Reading a nanobody interface through its side chains

The starting design is a 121-residue nanobody modelled against a largely helical surface of its target, a death-on-curing family toxin from a type II toxin-antitoxin system of Gemmatimonadota.

Target sequence: MRAEPRWLTESTLLAIHAQQIERFGGAHGVLDQNVVLSALARPQQRWSYDESANLADFAAAYLVGFARSQGFNDGNKRTGLACALVFLALNGAALHVNGAELYAITMKVATNQAGDVEVAAYLRERLP

Starting nanobody: QVQLVETGGGLVQPGGSLRLSCTASGFTFSDSYMHWVRQAPGKGLEWLSGIYRGGGPLFYADSVKGRFTISRDNAKNTLYLQMNSLQPDDTAVYFCAKLDFLNEYSVNLYWGQGTQVTVSS

The two are predicted to dock like this:
């Protein structure tokens, strides 16, 4: 039996987004709350039906869910990446990857050239 | 070395008030975004509020809006949480947290040892 990860909450997500916009620019605001909440729920749903999923799978679900969504006015890609990173940190998993690689995979997600499987594989190779 | 020390917790009756303090050292406090987080028995972490570097609130969780007020005193390197109208469901360990994005690709998360708040008759 595996331990349930610490999940991001709506409050944490909104804090991540607000801090991302303040620090790196863009317009604040939620365009579609249902889209935001749906993206937020993706990793927990994956955990509930997929016993084999691990932290890389859940982090990928956050990244892909937000990076492909238009739930926020701005910063959907950055928020997706930030959520993945915060999730891993909350669960004690440090990534060993440079920023250029993270940016590249995030952009592939945003242009539909990578999905949950590819992102999870990418992250899994870089987790200790 | 980033250090965050929470104080001000204790036992309080329902409807009461407490003011939590978090003394920060080891970094430039005035250049940081700060947060309050709590963990109730048997529950996950709940992010309650965050604050801009200059002192305005970033957000409040719905569970505490109108009852809790985040503030900071950059001259004293201290973060505060004023908690009013406390209820039994507010019983938790309260943590001061520093969530840093050094760039868009790097996150550092720090928190203190926490301070216990117990709300009961």
């Amino acid at each position: 039996m595996r331990a349930e990860p610490r999940w991001l909450t709506e409050s944490t997500l909104l804090a991540i987004h607000a801090q991302q916009i303040e620090r790196f620019g863009g317009a604040h605001g939620v365009l579609d709350q249902n889209v935001v909440l749906s993206a937020l729920a993706r990793p927990q749903q994956r955990w509930s039906y997929d016993e084999s999923a691990n932290l890389a799978d859940f982090a990928a679900a956050y990244l892909v869910g937000f990076a492909r969504s238009q739930g926020f006015n701005d910063g959907n890609k950055r928020t997706g990446l930030a959520c993945a990173l915060v999730f891993l940190a909350l669960n004690g998993a440090a990534l060993h990857v440079n920023g250029a690689e993270l940016y590249a995979i995030t952009m592939k997600v945003a242009t539909n050239q990578a999905g949950d499987v590819e992102v999870a594989a990418y992250l899994r190779e870089r987790l200790p | 070395q980033v250090q965050l020390v929470e104080t001000g917790g204790g036992l309080v009756q329902p409807g009461g008030s407490l003011r939590l303090s978090c003394t920060a050292s080891g970094f430039t406090f005035s250049d940081s975004y700060m947060h309050w987080v709590r963990q109730a028995p048997g529950k996950g972490l709940e992010w309650l509020s965050g604050i801009y570097r200059g002192g305005g609130p970033l957000f409040y969780a719905d569970s505490v809006k109108g009852r809790f007020t985040i503030s900071r005193d950059n001259a004293k390197n201290t973060l505060y949480l004023q908690m009013n109208s406390l209820q039994p469901d507010d019983t938790a360990v309260y943590f001061c947290a520093k969530l840093d994005f050094l760039n868009e690709y790097s996150v550092n998360l720090y928190w203190g040892q926490g301070t216990q708040v117990t709300v009961s008759s």

Numbering runs sequentially along each chain, and residues are the binder's unless marked as the target's. In CDR1 and CDR2, Tyr33, His35, Tyr52 and Arg53 gather around target Gln19 and Glu22. CDR3 stretches from target Phe24 to Leu90 and beyond, while framework Trp47 and Trp111 rest on target Thr12 and Leu90, respectively. Every structure and outcome here comes from computation, with no laboratory measurement behind it.

The first step, L58F, replaces a CDR2 leucine that grazes target Ala18 and Gln19. The call is that predicted binding is flat. The ring sits more fully against both residues, but the closer contact apparently adds little, and Leu58 stays.

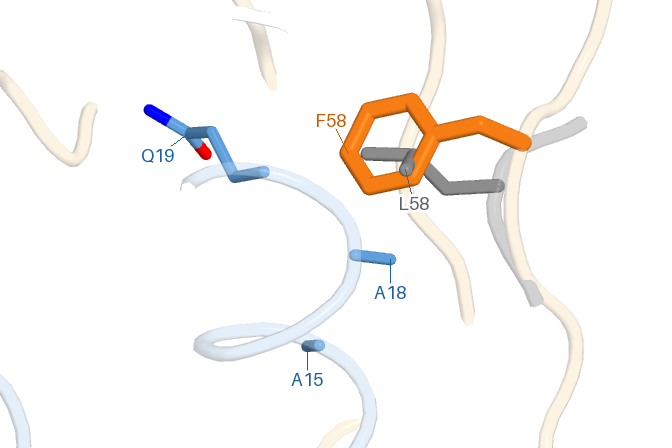
L58F beside target Ala15, Ala18 and Gln19, with the old side chain gray, the new one orange and target residues blue. Dashes in these pictures mark polar contacts in a single prediction; some don't hold up in repeat predictions, and the text doesn't count them.

Y52T/R53Y/L109M changes Tyr52, which leans on target Glu22, Arg53, which forms a salt bridge with it, and CDR3's Leu109, which meets target Leu90. Next to the running best, the variant is predicted to bind about equally well. Thr52 keeps its contact, Tyr53 has no stable partner, and Met109 adds target Ala89. Either the bridge matters little or the other changes offset its loss. None is kept.

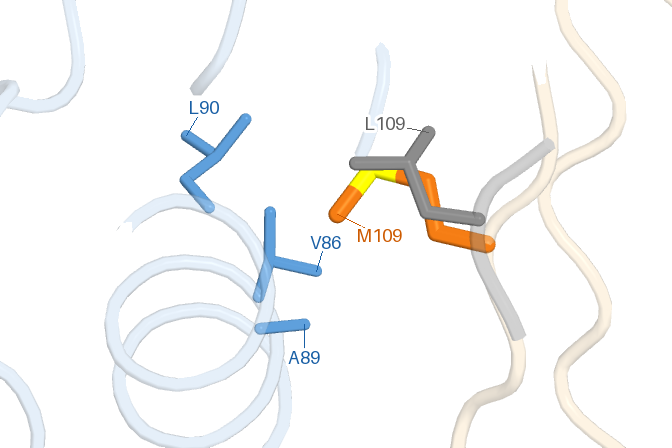
L109M near target Val86, Ala89 and Leu90.

R53L/L99T/V107I alters Arg53 again, along with two CDR3 residues: Leu99, whose backbone hydrogen-bonds to target Gln19, and Val107, which touches target Leu85. Relative to the running best, the predicted interaction is far weaker. The binder cannot be placed reliably, so no contacts explain the loss or single out a replacement. The starting design stands.

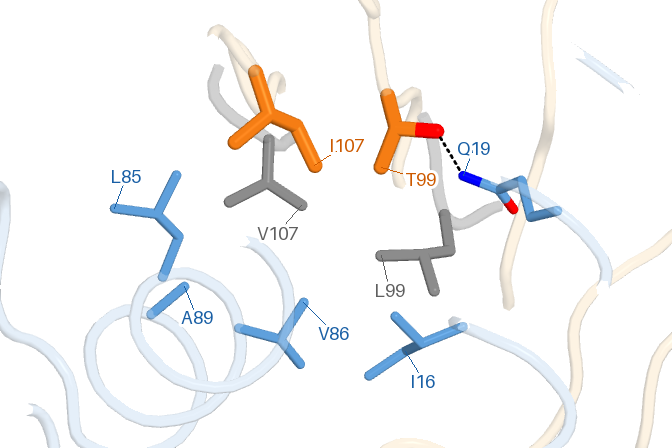
V107I and L99T with target Ile16, Gln19, Leu85, Val86 and Ala89.

Y52A removes the CDR2 ring lying against target Glu22. This binder is predicted to outperform the running best. Alanine still reaches the glutamate, while Leu58 settles onto target Gln19 and Val107 onto target Val86. Losing the ring may let the binder seat more closely. Y52A is carried forward.

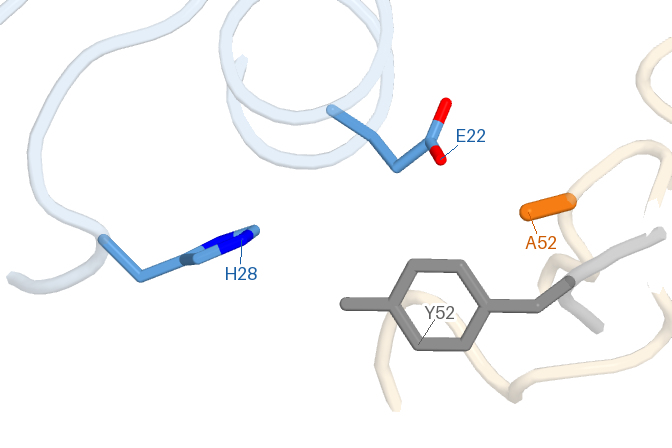
Y52A beside target Glu22 and His28.

N103T changes a CDR3 asparagine that only brushes target Phe24. In a word, the prediction is neutral. Threonine makes the same glancing contact, suggesting a peripheral position, and Asn103 stays.

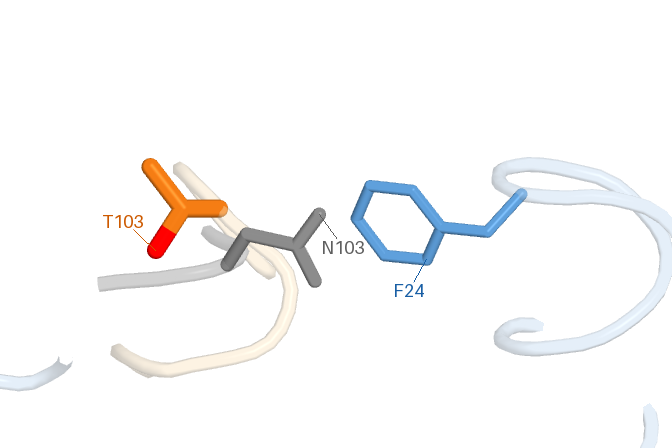
N103T next to target Phe24.

L102P replaces the neighboring leucine, which has only faint contact with target Arg23. Here the call is that predicted binding is up. Position 102 now makes a backbone hydrogen bond to that arginine. Proline restricts backbone motion and may hold CDR3 in a shape suited to the bond. It joins the running best, although Val107 loses contact with target Val86.

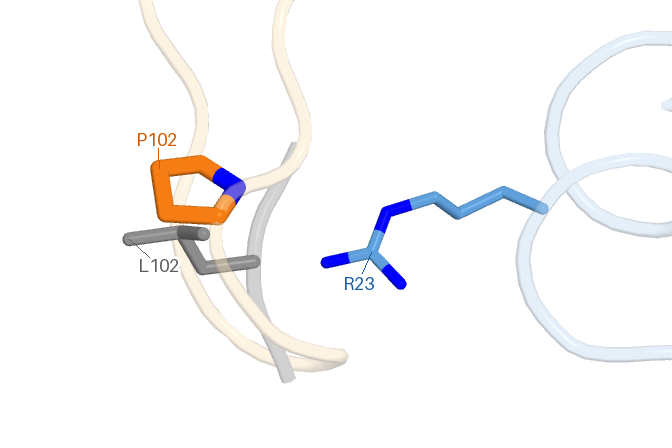
L102P beside target Arg23.

E104Q removes the charge from a CDR3 glutamate that lies against target Phe24 and Arg78 and forms a salt bridge with the latter. The variant is expected to bind about as well as the running best. Glutamine keeps the packing without the bridge, so the charge seems dispensable. Glu104 stays.

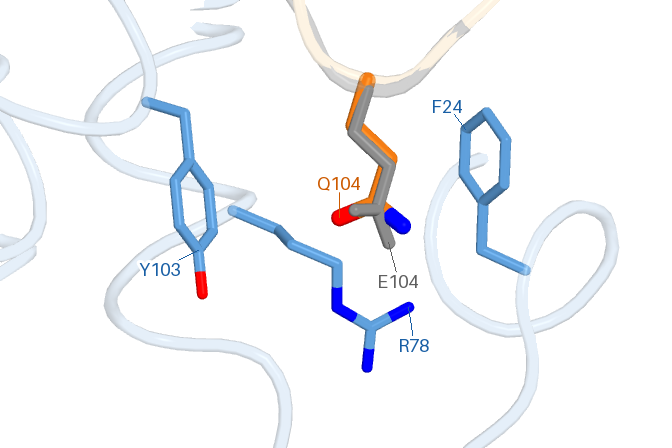
E104Q with target Phe24, Arg78 and Tyr103.

F101V shrinks a CDR3 residue nestled among target Gln19, Phe24, Ala82 and Val86. It makes the modelled interaction weaker than that of the running best. The backbone hydrogen bond to target Arg23 survives, but the side-chain packing disappears, probably because valine is too short to fill the site. Phe101 stays.

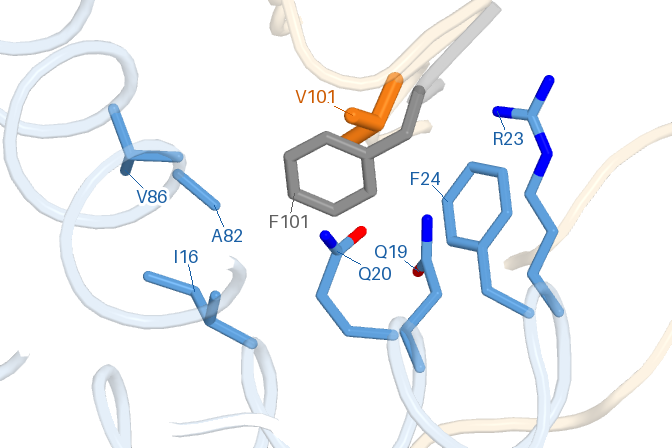
F101V among target Gln19, Arg23, Phe24, Ala82 and Val86.

Y105Q replaces a CDR3 tyrosine now resting on target Gly99 and Leu102. In the prediction, this binder underperforms the running best. Glutamine retains only the glycine contact, and elsewhere His35 loses its hydrogen bond to target Gln19. A broad ring likely covers this patch better than a flexible polar chain, and Tyr105 is retained.

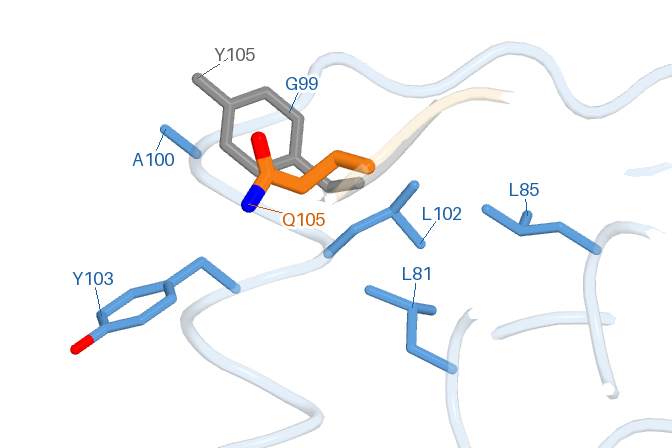
Y105Q near target Leu81, Gly99, Leu102 and Tyr103.

L58R puts a charge where leucine now contacts target Gln19 and Glu22. The computed result, in a word, is worse. Arginine finds no lasting partner despite the glutamate, and Ala52 and Tyr33 also lose contacts. The position appears to prefer nonpolar packing, so Leu58 remains.

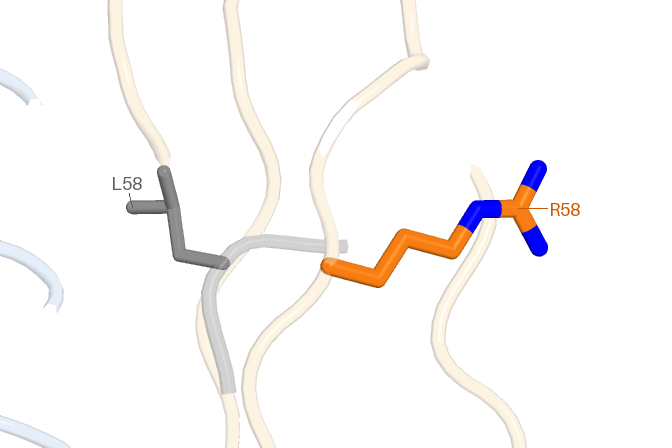
L58R with the old binder laid onto the new pose and no target residue near enough to draw.

A52K/E104F/L109I changes Ala52, on target Glu22; Glu104, on target Phe24 and Arg78; and Leu109, on target Ala89 and Leu90. The call for this step is that predicted binding rises. Lys52 lies against the glutamate without a salt bridge, Phe104 keeps both partners while losing its bridge, and Ile109 retains target Leu90. Val107 regains target Val86, and Arg53 sits near the like-charged target Arg23. Lysine's charge may suit its acidic neighbor, and phenylalanine may pack well against a ring and an arginine, but no replacement can be credited alone. All three are carried forward.

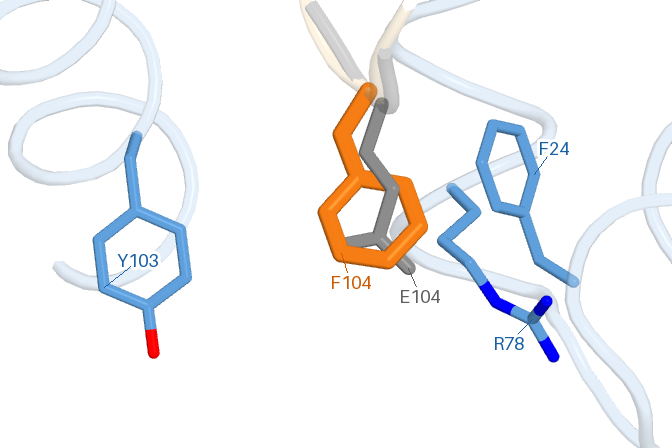
E104F with target Phe24, Arg78 and Tyr103.

R53Q/F59Y/S106Y alters Arg53, near target Arg23; CDR2's Phe59, on target Ala15; and CDR3's Ser106, which skims target Leu85. Next to the running best, the variant is predicted to bind worse. Gln53 relieves the charge pairing but has no steady contact, Tyr59 keeps its partner, and Tyr106 hydrogen-bonds to the backbone of target Val97. Phe101 loses target Gln19, hinting at a shifted CDR3, though the cause is unresolved. None is kept.

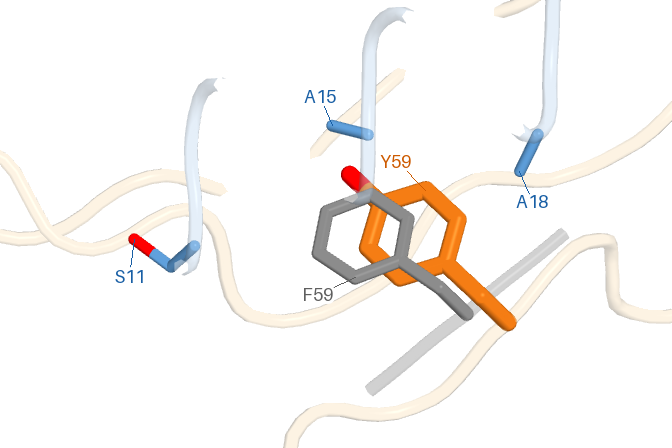
F59Y beside target Ser11, Ala15 and Ala18.

L58F returns in a new setting, with leucine now touching target Ala18, Gln19 and Glu22. The predicted interaction is neither stronger nor weaker than that of the running best. Phenylalanine covers the same residues, so leucine seems to supply enough nonpolar surface, and it stays.

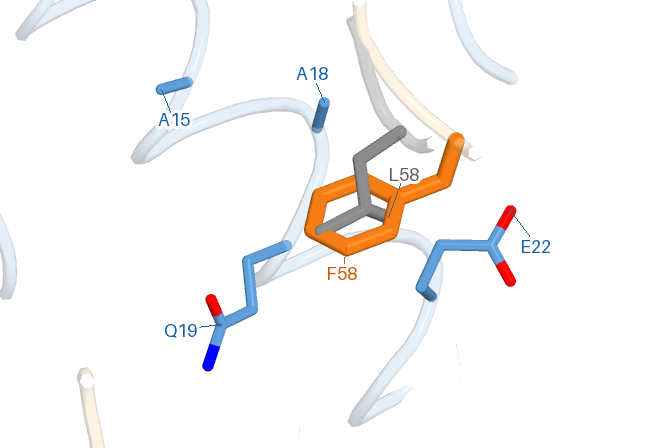
L58F with target Ala15, Ala18, Gln19 and Glu22.

F104E/Y105M/S106Y rewrites a stretch where Phe104 meets target Phe24 and Arg78, Tyr105 meets target Gly99 and Leu102, and Ser106 grazes target Leu85. This binder is computed to underperform the running best. Glu104 restores the salt bridge, Met105 trades target Leu102 for target Tyr103, and Tyr106 hydrogen-bonds to the target backbone at Val97 and Gly99. These polar bonds may not repay the loss of the rings at 104 and 105, although the effects cannot be separated. The running best is unchanged.

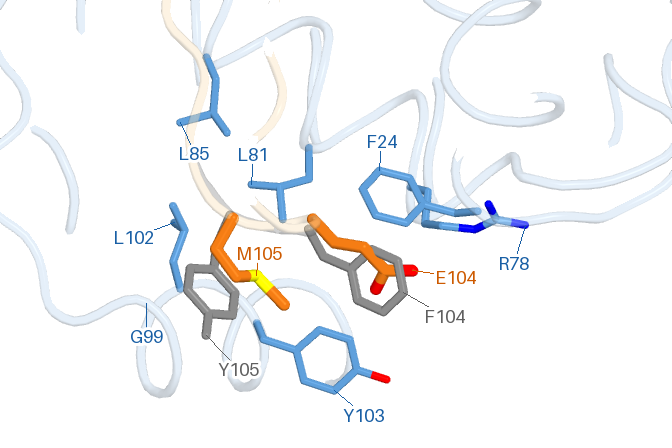
Y105M and F104E among target Phe24, Arg78, Gly99, Leu102 and Tyr103.

Y105E puts an acid in place of the ring on target Gly99 and Leu102. Summed up in a word, the prediction is worse. Glutamate only skims the surface, Phe101 loses target Gln19 and Phe24, and Pro102 loses its hydrogen bond. As with Y105Q, the losses spread, suggesting that Tyr105 helps seat the binder. The tyrosine stays.

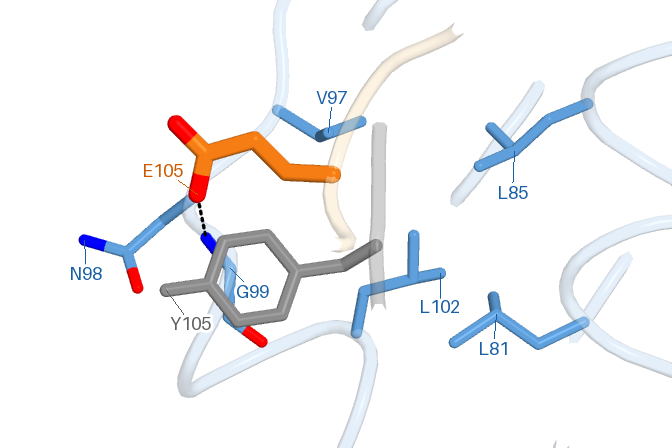
Y105E near target Leu85, Val97, Asn98, Gly99 and Leu102.

F101H/P102Y/V107H changes Phe101, set among target Gln19, Gln20, Phe24, Ala82 and Val86; Pro102, hydrogen-bonded to target Arg23; and Val107, on target Leu85 and Val86. The call is that predicted binding is sharply down. His101 contacts only target Gln20, with a hydrogen bond, Tyr102 scarcely reaches that residue, and His107 keeps only target Leu85. Lost nonpolar packing and lost backbone bonds to target Arg23 probably both contribute. All three replacements are dropped.

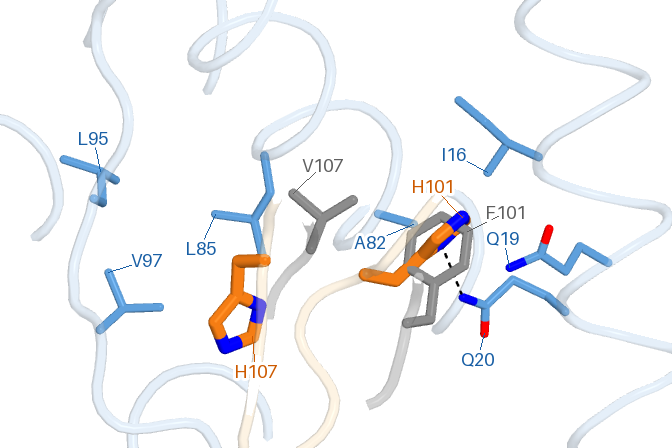
F101H and V107H with target Gln19, Gln20, Ala82 and Leu85.

F101Y adds a hydroxyl to the ring in that same cluster of target residues. Compared with the running best, the variant is expected to bind worse. Tyrosine keeps most of the packing but loses target Val86, and neither it nor Pro102 hydrogen-bonds to target Arg23. The site may lack room for the hydroxyl, nudging the loop aside. Phe101 stays.

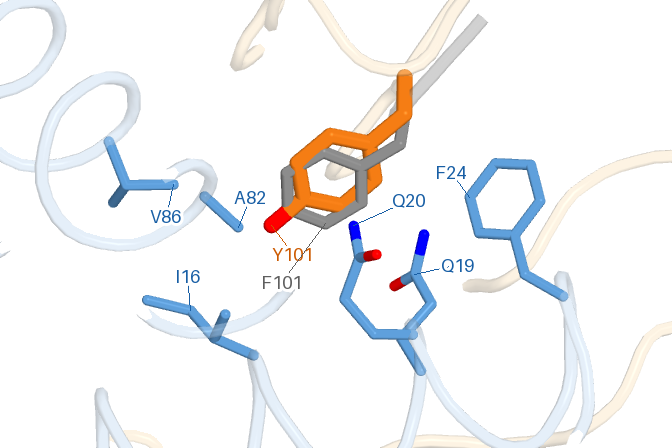
F101Y among target Gln19, Gln20, Phe24, Ala82 and Val86.

The best design overall carries Y52K/L102P/E104F/L109I relative to the start. It is predicted to bind far better than the starting design, with a confidently modelled interface.

Final nanobody: QVQLVETGGGLVQPGGSLRLSCTASGFTFSDSYMHWVRQAPGKGLEWLSGIKRGGGPLFYADSVKGRFTISRDNAKNTLYLQMNSLQPDDTAVYFCAKLDFPNFYSVNIYWGQGTQVTVSS

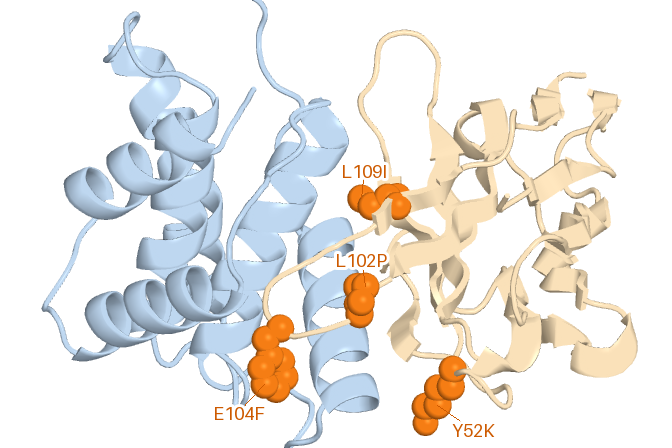
The whole final complex, with the target pale blue, the binder pale orange and the side chains of Y52K/L102P/E104F/L109I as orange spheres.

The predictions favor a binder whose CDR3 carries the interface through aromatic packing. They favor phenylalanine at 101, among target Phe24, Ala82 and Val86; proline at 102, with its backbone bond to target Arg23; and tyrosine at 105, over target Gly99 and Leu102. Phe104 and the aliphatic Val107 and Ile109 extend this surface, though their individual value is not isolated.

Around target Gln19 and Glu22, the predictions favor leucine or phenylalanine at 58, and alanine over tyrosine at 52, where lysine also serves within the best combination. Tyr33, His35 and Trp47 supply further contacts but are never varied. The changes to avoid are a smaller or more polar residue at 101, glutamine or glutamate at 105, and arginine at 58. On this target, an added salt bridge or hydrogen bond is no assurance of better predicted binding, especially when it costs close packing.